A binder for this site has to cover a helical surface where aromatic and aliphatic side chains lie among charged ones, burying the greasy parts without stranding the charges. The target is a cyanobacterial protein annotated as isopropylmalate/homocitrate/citramalate synthase, possibly one domain of it. All structures and binding outcomes here come from computation, and none from experiment.

Target sequence: MSQNNRELEQFLYPSTPYRGEFTPEKLLFHANLQQFARQVEYLCALETGGNITAEEAFQQMNHLWKDLKHSRQALGWQGED

Starting binder: GISKKSLIKIIMALMDGDLSMEELLKNFSKKELKRIAMHIIKGLVKAIEKNGSYDSPEVKRYAKLAAKALGVDDPEDILEIIDELFKELEKIN

This 93-residue minibinder meets the target mainly through helices 3 and 5. It is the first reference, and each variant is built from and compared with the reference, the best design so far.

The first variant is L79S, in helix 5, where the binder's leucine rests against the target's Phe29 and Trp65. The mutation is predicted to be harmful. The complex can no longer be modelled with confidence, plausibly because a small polar serine leaves those rings uncovered.

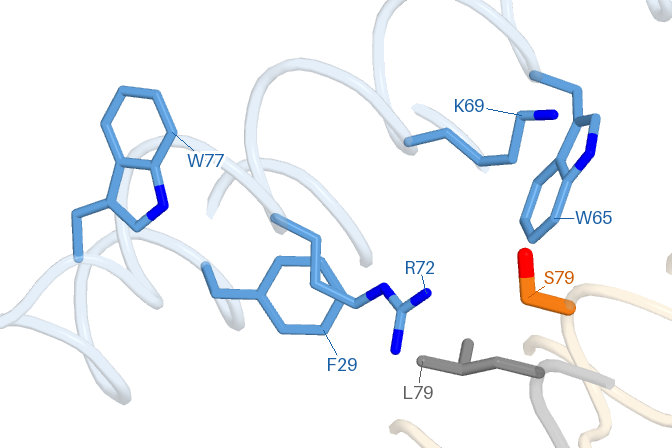
L79S with target Phe29, Trp65, Lys69, Arg72 and Trp77, showing the old side chain in gray, the new one in orange and the target's residues in blue. Throughout, dashed lines are the polar contacts of just the one model drawn; the text goes by what most predictions agree on, which may be fewer bonds.

I40V shortens a helix 3 residue that has no consistent contact with the target. It ranks worse. Valine makes no such contact either, though the binder's Glu90 stops packing against target Asn62. The contacts offer little explanation, and the cost may lie within the binder's own fold.

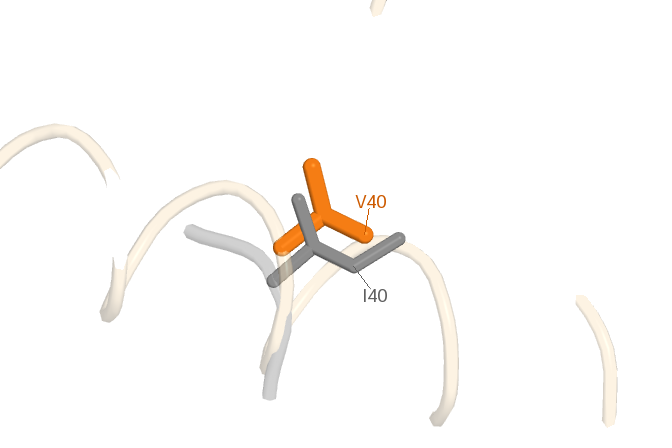
I40V, with no target residue near enough to draw.

Next door, I41F replaces an isoleucine that leans on target Met61. This is expected to hurt badly. No reliable pose emerges, which suggests that the ring is too bulky for the space.

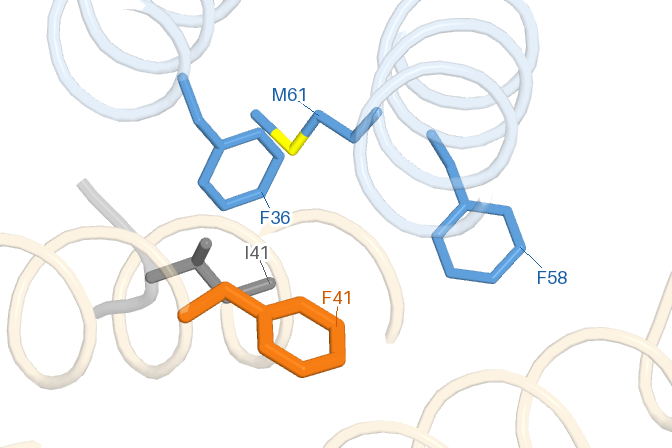
I41F with target Phe36, Phe58 and Met61.

M15Q, K31E, Y54F and V72K come together. The binder's Met15 and Val72 make no lasting target contact, Lys31 grazes target Glu47 and Ala54, and Tyr54, in a loop, lies against target Phe29, Leu33 and Trp77. The variant ranks better and becomes the reference, with all four mutations carried forward.

The pose shifts. Binder Glu31 settles against target Ala54, Phe54 only brushes target Leu33, Glu80 and Asp81, and the other two still make no steady contact. Binder Ile41 loosens from target Met61, and binder Lys87 nears the like charge of target Lys69. These contacts do not explain the gain, and no single mutation can be credited.

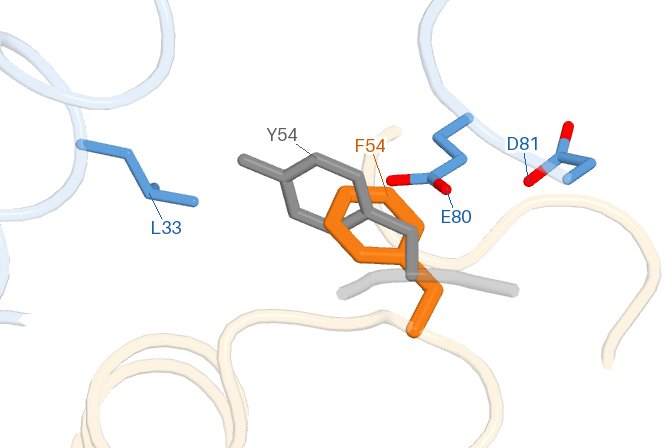
Y54F with target Leu33, Glu80 and Asp81, the old binder laid onto the new pose.

The next variant combines K46R, F54N and E90S. Binder Lys46 forms a salt bridge with target Glu41, Phe54 has the light contacts just described, and Glu90 touches target Phe58, hydrogen-bonds to Asn62 and pairs with Lys66. The set is predicted to weaken binding. In a shifted pose, Arg46 hardly reaches Glu41, Asn54 has no regular partner, and Ser90 keeps only the hydrogen bond. Losing the salt bridges is a likely contributor.

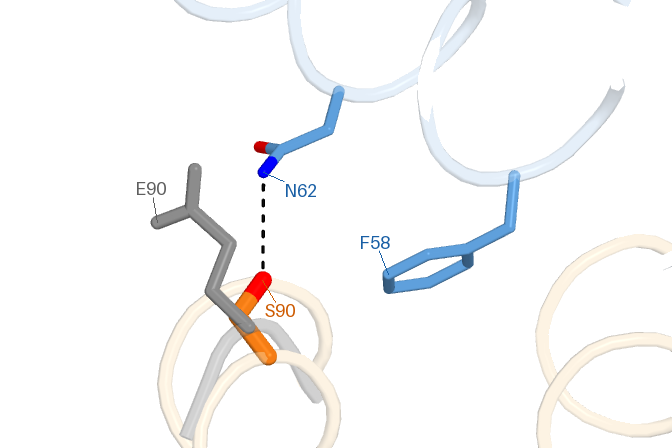
E90S with target Phe58 and Asn62, the old binder laid onto the new pose.

F86E changes a helix 5 ring nestled among target Phe36, Phe58, Met61, Asn62 and Trp65. The result is far inferior by the score. The model finds no convincing placement, presumably because a carboxylate gives up the ring's packing and is costly to bury in a largely nonpolar pocket.

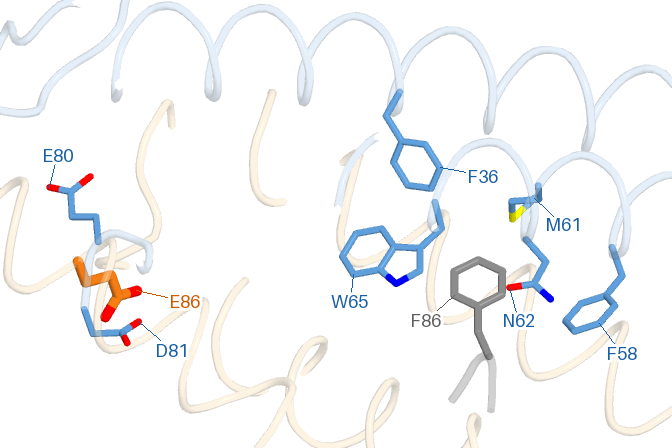
F86E with target Phe36, Phe58, Met61, Asn62, Trp65, Glu80 and Asp81, the variant laid onto the earlier design's pose.

E31F, R35M, L79F and F86Y alter both helices. Binder Glu31 touches target Ala54, Arg35 pairs with target Glu47, Leu79 meets target Phe29, Trp65 and Arg72, and Phe86 fills its pocket. Together they are predicted to be very harmful. With no trustworthy pose, blame cannot be assigned, although a lost salt bridge and a buried hydroxyl are both candidates.

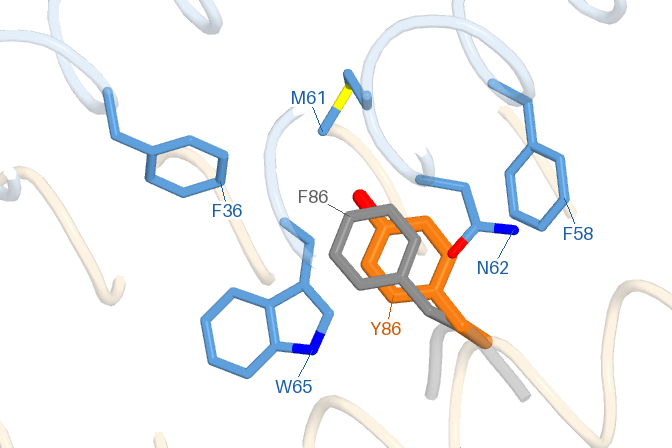
F86Y with target Phe36, Phe58, Met61, Asn62 and Trp65.

R35L, I41V and V45Y all fall in helix 3. Here binder Arg35 pairs with target Glu47, Ile41 skims target Phe36 and Met61, and Val45 sits against target Phe36, Ala37 and Val40. This variant ranks worse.

The pose moves, with Leu35 against target Glu47 and Ala54, Val41 against Phe36 and Met61, and Tyr45 against Leu33, Phe36 and Ala37. Binder Lys34 also stops packing against target Glu55. The new nonpolar contacts may not repay the lost charge pair, or the tyrosine may displace the helix.

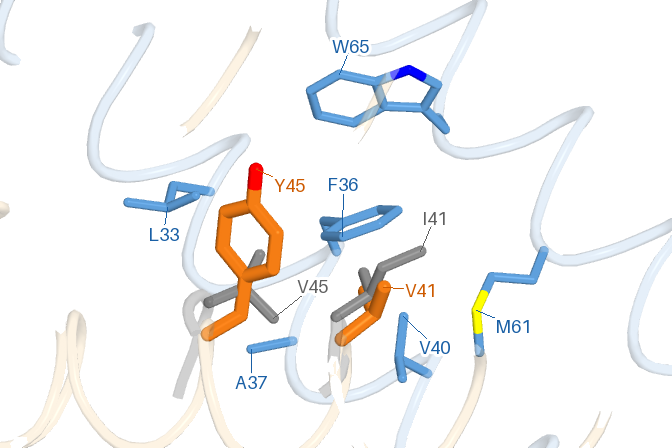
V45Y and I41V with target Leu33, Phe36, Ala37, Val40, Met61 and Trp65.

In E31F, M38T and E49D, the outgoing residues are Glu31 beside target Ala54, Met38 spanning target Ala54, Ala57, Phe58 and Met61, and Glu49 against target Gln34. The combination is expected to hurt. Thr38 retains only Met61, while Phe31 and Asp49 make glancing contacts. Shortening the methionine probably leaves a hydrophobic hollow underfilled, though that mutation is not isolated.

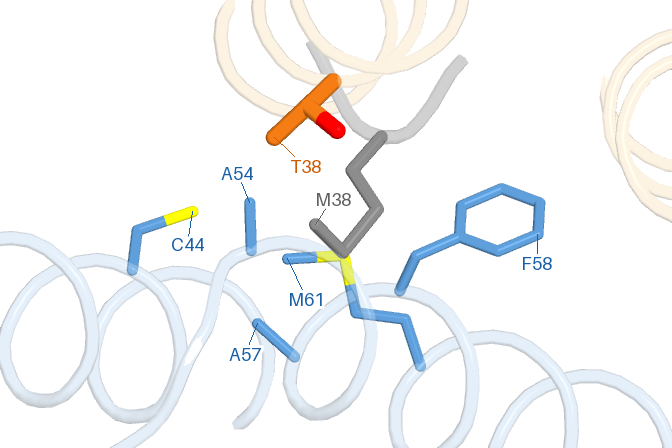
M38T with target Cys44, Ala54, Ala57, Phe58 and Met61.

K46Y, F86M and E90I replace the binder's partners for target Glu41, the aromatic pocket, and the Asn62 and Lys66 pair, respectively. The variant is inferior by the score. Tyr46 finds no stable partner, Met86 stays in the pocket but misses target Phe36, and Ile90 keeps only its contact with target Phe58. The lost polar interactions and the less complete filling could each contribute.

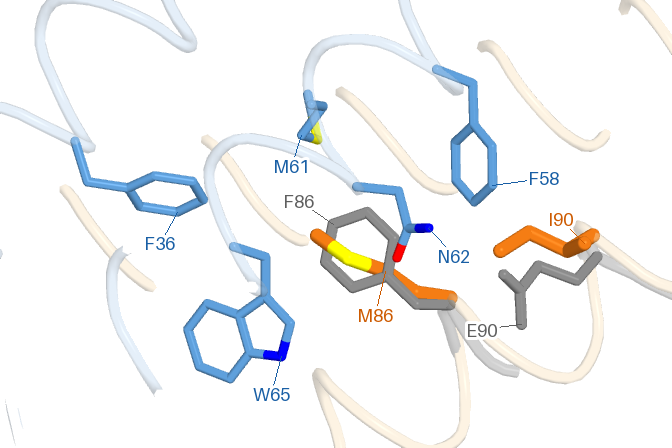
F86M and E90I with target Phe36, Phe58, Met61, Asn62 and Trp65, the old binder laid onto the new pose.

Another variant carries E31I, D77A, L79F and N93Y. Binder Glu31 and Leu79 sit as before, while the loop residues Asp77 and Asn93 just reach target Gln78 and Glu55, respectively. It ranks far worse. Phe79 keeps the leucine's partners and adds target Lys69, Ile31 grazes target Ala54, and Ala77 and Tyr93 make no steady contact. Such modest changes in contact do not account for so large a drop.

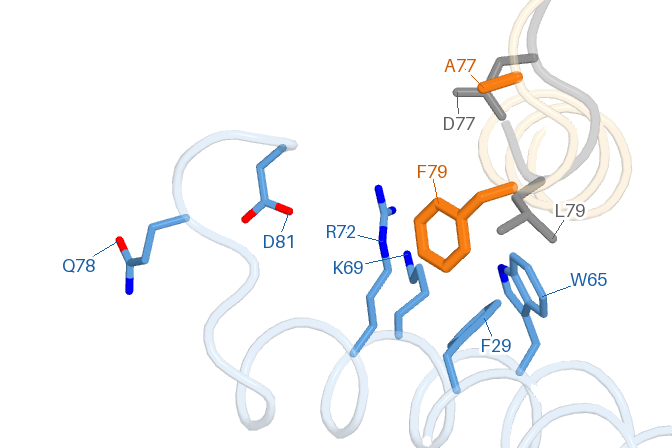
L79F and D77A with target Phe29, Trp65, Lys69, Arg72, Gln78 and Asp81.

E49L, on its own, replaces the helix 3 glutamate that lies against target Gln34. It is predicted to strengthen binding and joins the reference. Leucine keeps Gln34 and adds target Leu33, while binder Ile41 closes on target Phe36. The glutamate had no salt bridge to give up, so a nonpolar side chain probably suits this edge of the hydrophobic patch better.

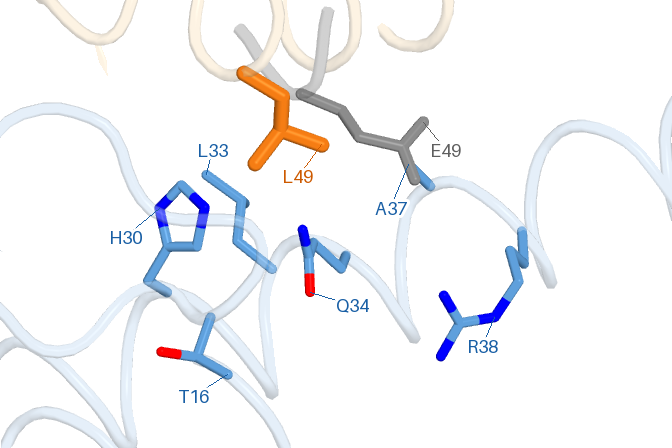
E49L with target Thr16, His30, Leu33, Gln34, Ala37 and Arg38.

I41F returns in this new background, where the isoleucine rests on target Phe36. The mutation is predicted to be very harmful. The ring reaches target Phe36, Met61 and Trp65, but binder Glu90 loses its salt bridge to target Lys66. Touching more residues need not mean fitting better, and the ring may be wedging the surfaces out of register.

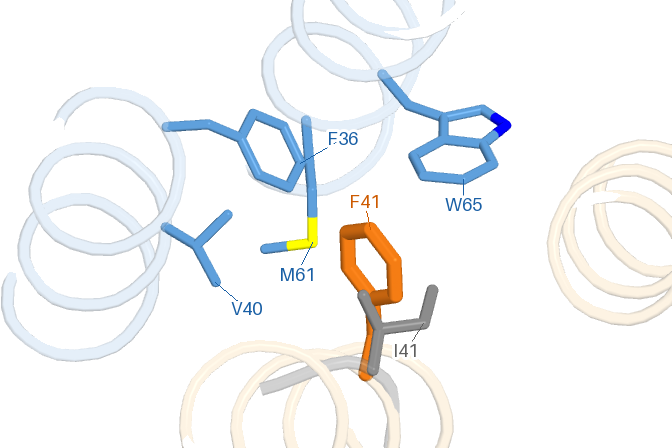
I41F with target Phe36, Val40, Met61 and Trp65.

I2L, M38G, I41V and E90D are made together. Binder Ile2 brushes target Glu47, Met38 covers target Ala57, Phe58 and Met61, Ile41 meets target Phe36, and Glu90 bonds with target Asn62 and Lys66. The variant is expected to hurt severely.

In the altered pose, Leu2 loses contact, Gly38 only skims the target, Val41 keeps Phe36, and Asp90 turns to target Phe58 and Gln59. Glycine is a natural suspect, since it both empties the hollow and tends to destabilize a helix.

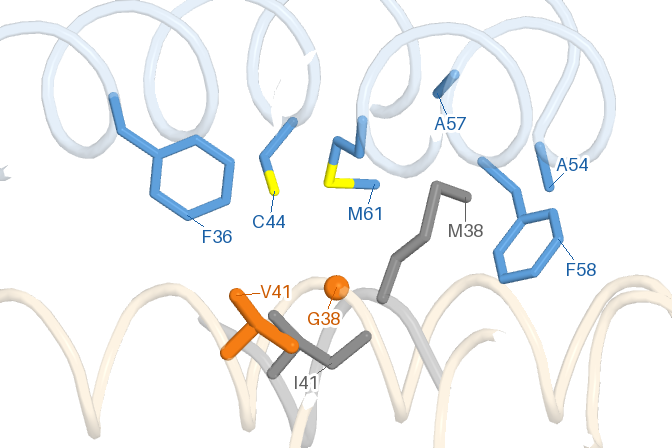
M38G and I41V with target Phe36, Cys44, Ala54, Ala57, Phe58 and Met61.

With G1T, E31Y and K34N, the residues replaced are Gly1 and Glu31, lightly touching target Glu47 and Ala54 respectively, and Lys34, which lies along target Phe58 and pairs with Glu55. This ranks far worse. Thr1 makes no lasting contact, Tyr31 and Asn34 both meet Ala54, and binder Met38 and Ile41 slip off target Phe58 and Phe36. Losing the lysine's charge and long aliphatic stem may loosen helix 3.

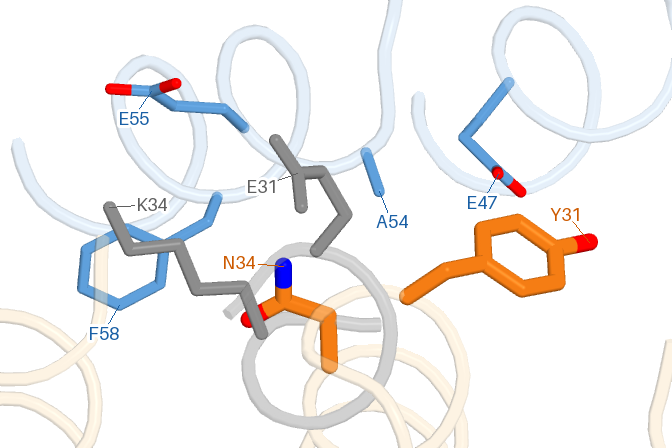
K34N and E31Y with target Glu47, Ala54, Glu55 and Phe58.

V45M, A69V and L79F form another set. Binder Val45 contacts target Leu33, Phe36 and Ala37, Ala69 in helix 4 has no regular target contact, and Leu79 meets target Phe29, Trp65 and Arg72. The trio is predicted to be helpful and is carried into the reference.

Met45 keeps Phe36 and Ala37, Val69 stays off the interface, Phe79 keeps the leucine's partners, and binder Ile41 gains target Val40 and Met61. Snugger nonpolar packing is a plausible cause. L79F also appeared in two variants that ranked far worse, so its own effect remains unknown.

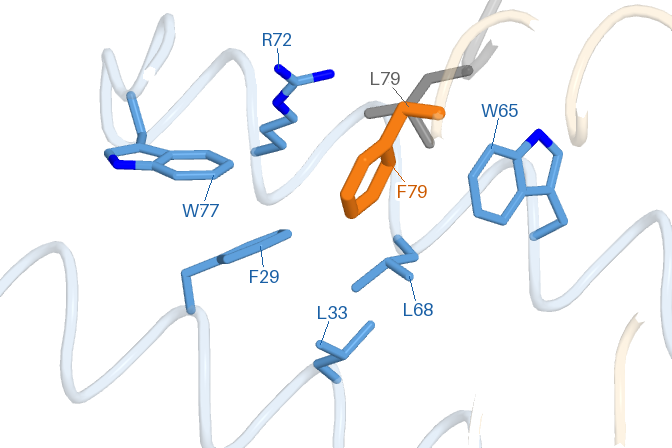
L79F with target Phe29, Leu33, Trp65, Leu68, Arg72 and Trp77.

That variant is the best of the run and ranks far better than the start, with a confidently predicted interface. It carries M15Q, K31E, V45M, E49L, Y54F, A69V, V72K and L79F.

Final binder: GISKKSLIKIIMALQDGDLSMEELLKNFSKEELKRIAMHIIKGLMKAILKNGSFDSPEVKRYAKLAAKVLGKDDPEDIFEIIDELFKELEKIN

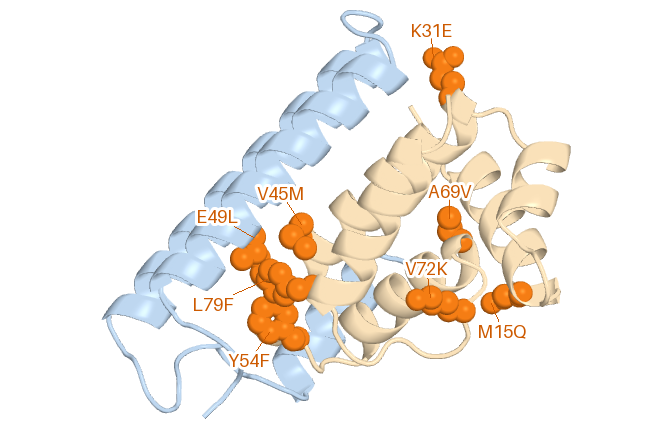
The whole final complex, with the target in pale blue, the binder in pale orange and the side chains that differ from the start as orange spheres.

The predictions favor a binder that covers the target's hydrophobic face with well-fitted side chains. On helix 5, that means phenylalanine at 86, among target Phe58, Met61 and Trp65, and a large nonpolar residue at 79, against target Phe29 and Trp65. On helix 3, it means a long methionine at 38, an isoleucine rather than a ring at 41, an aliphatic residue at 45, and leucine at 49 beside target Leu33.

Around that core, the favored designs keep binder Lys34, Arg35, Lys46 and Asp83 paired with target Glu55, Glu47, Glu41 and Lys69, respectively, and binder Glu90 hydrogen-bonded to target Asn62. The evidence here is softer, since Asp83 was never varied and the others changed only in combinations. The predictions argue most directly against a charge at 86, a small polar residue at 79, phenylalanine at 41 and trimming the binder's Ile40, and more tentatively against shortening Met38 or giving up the surrounding salt bridges.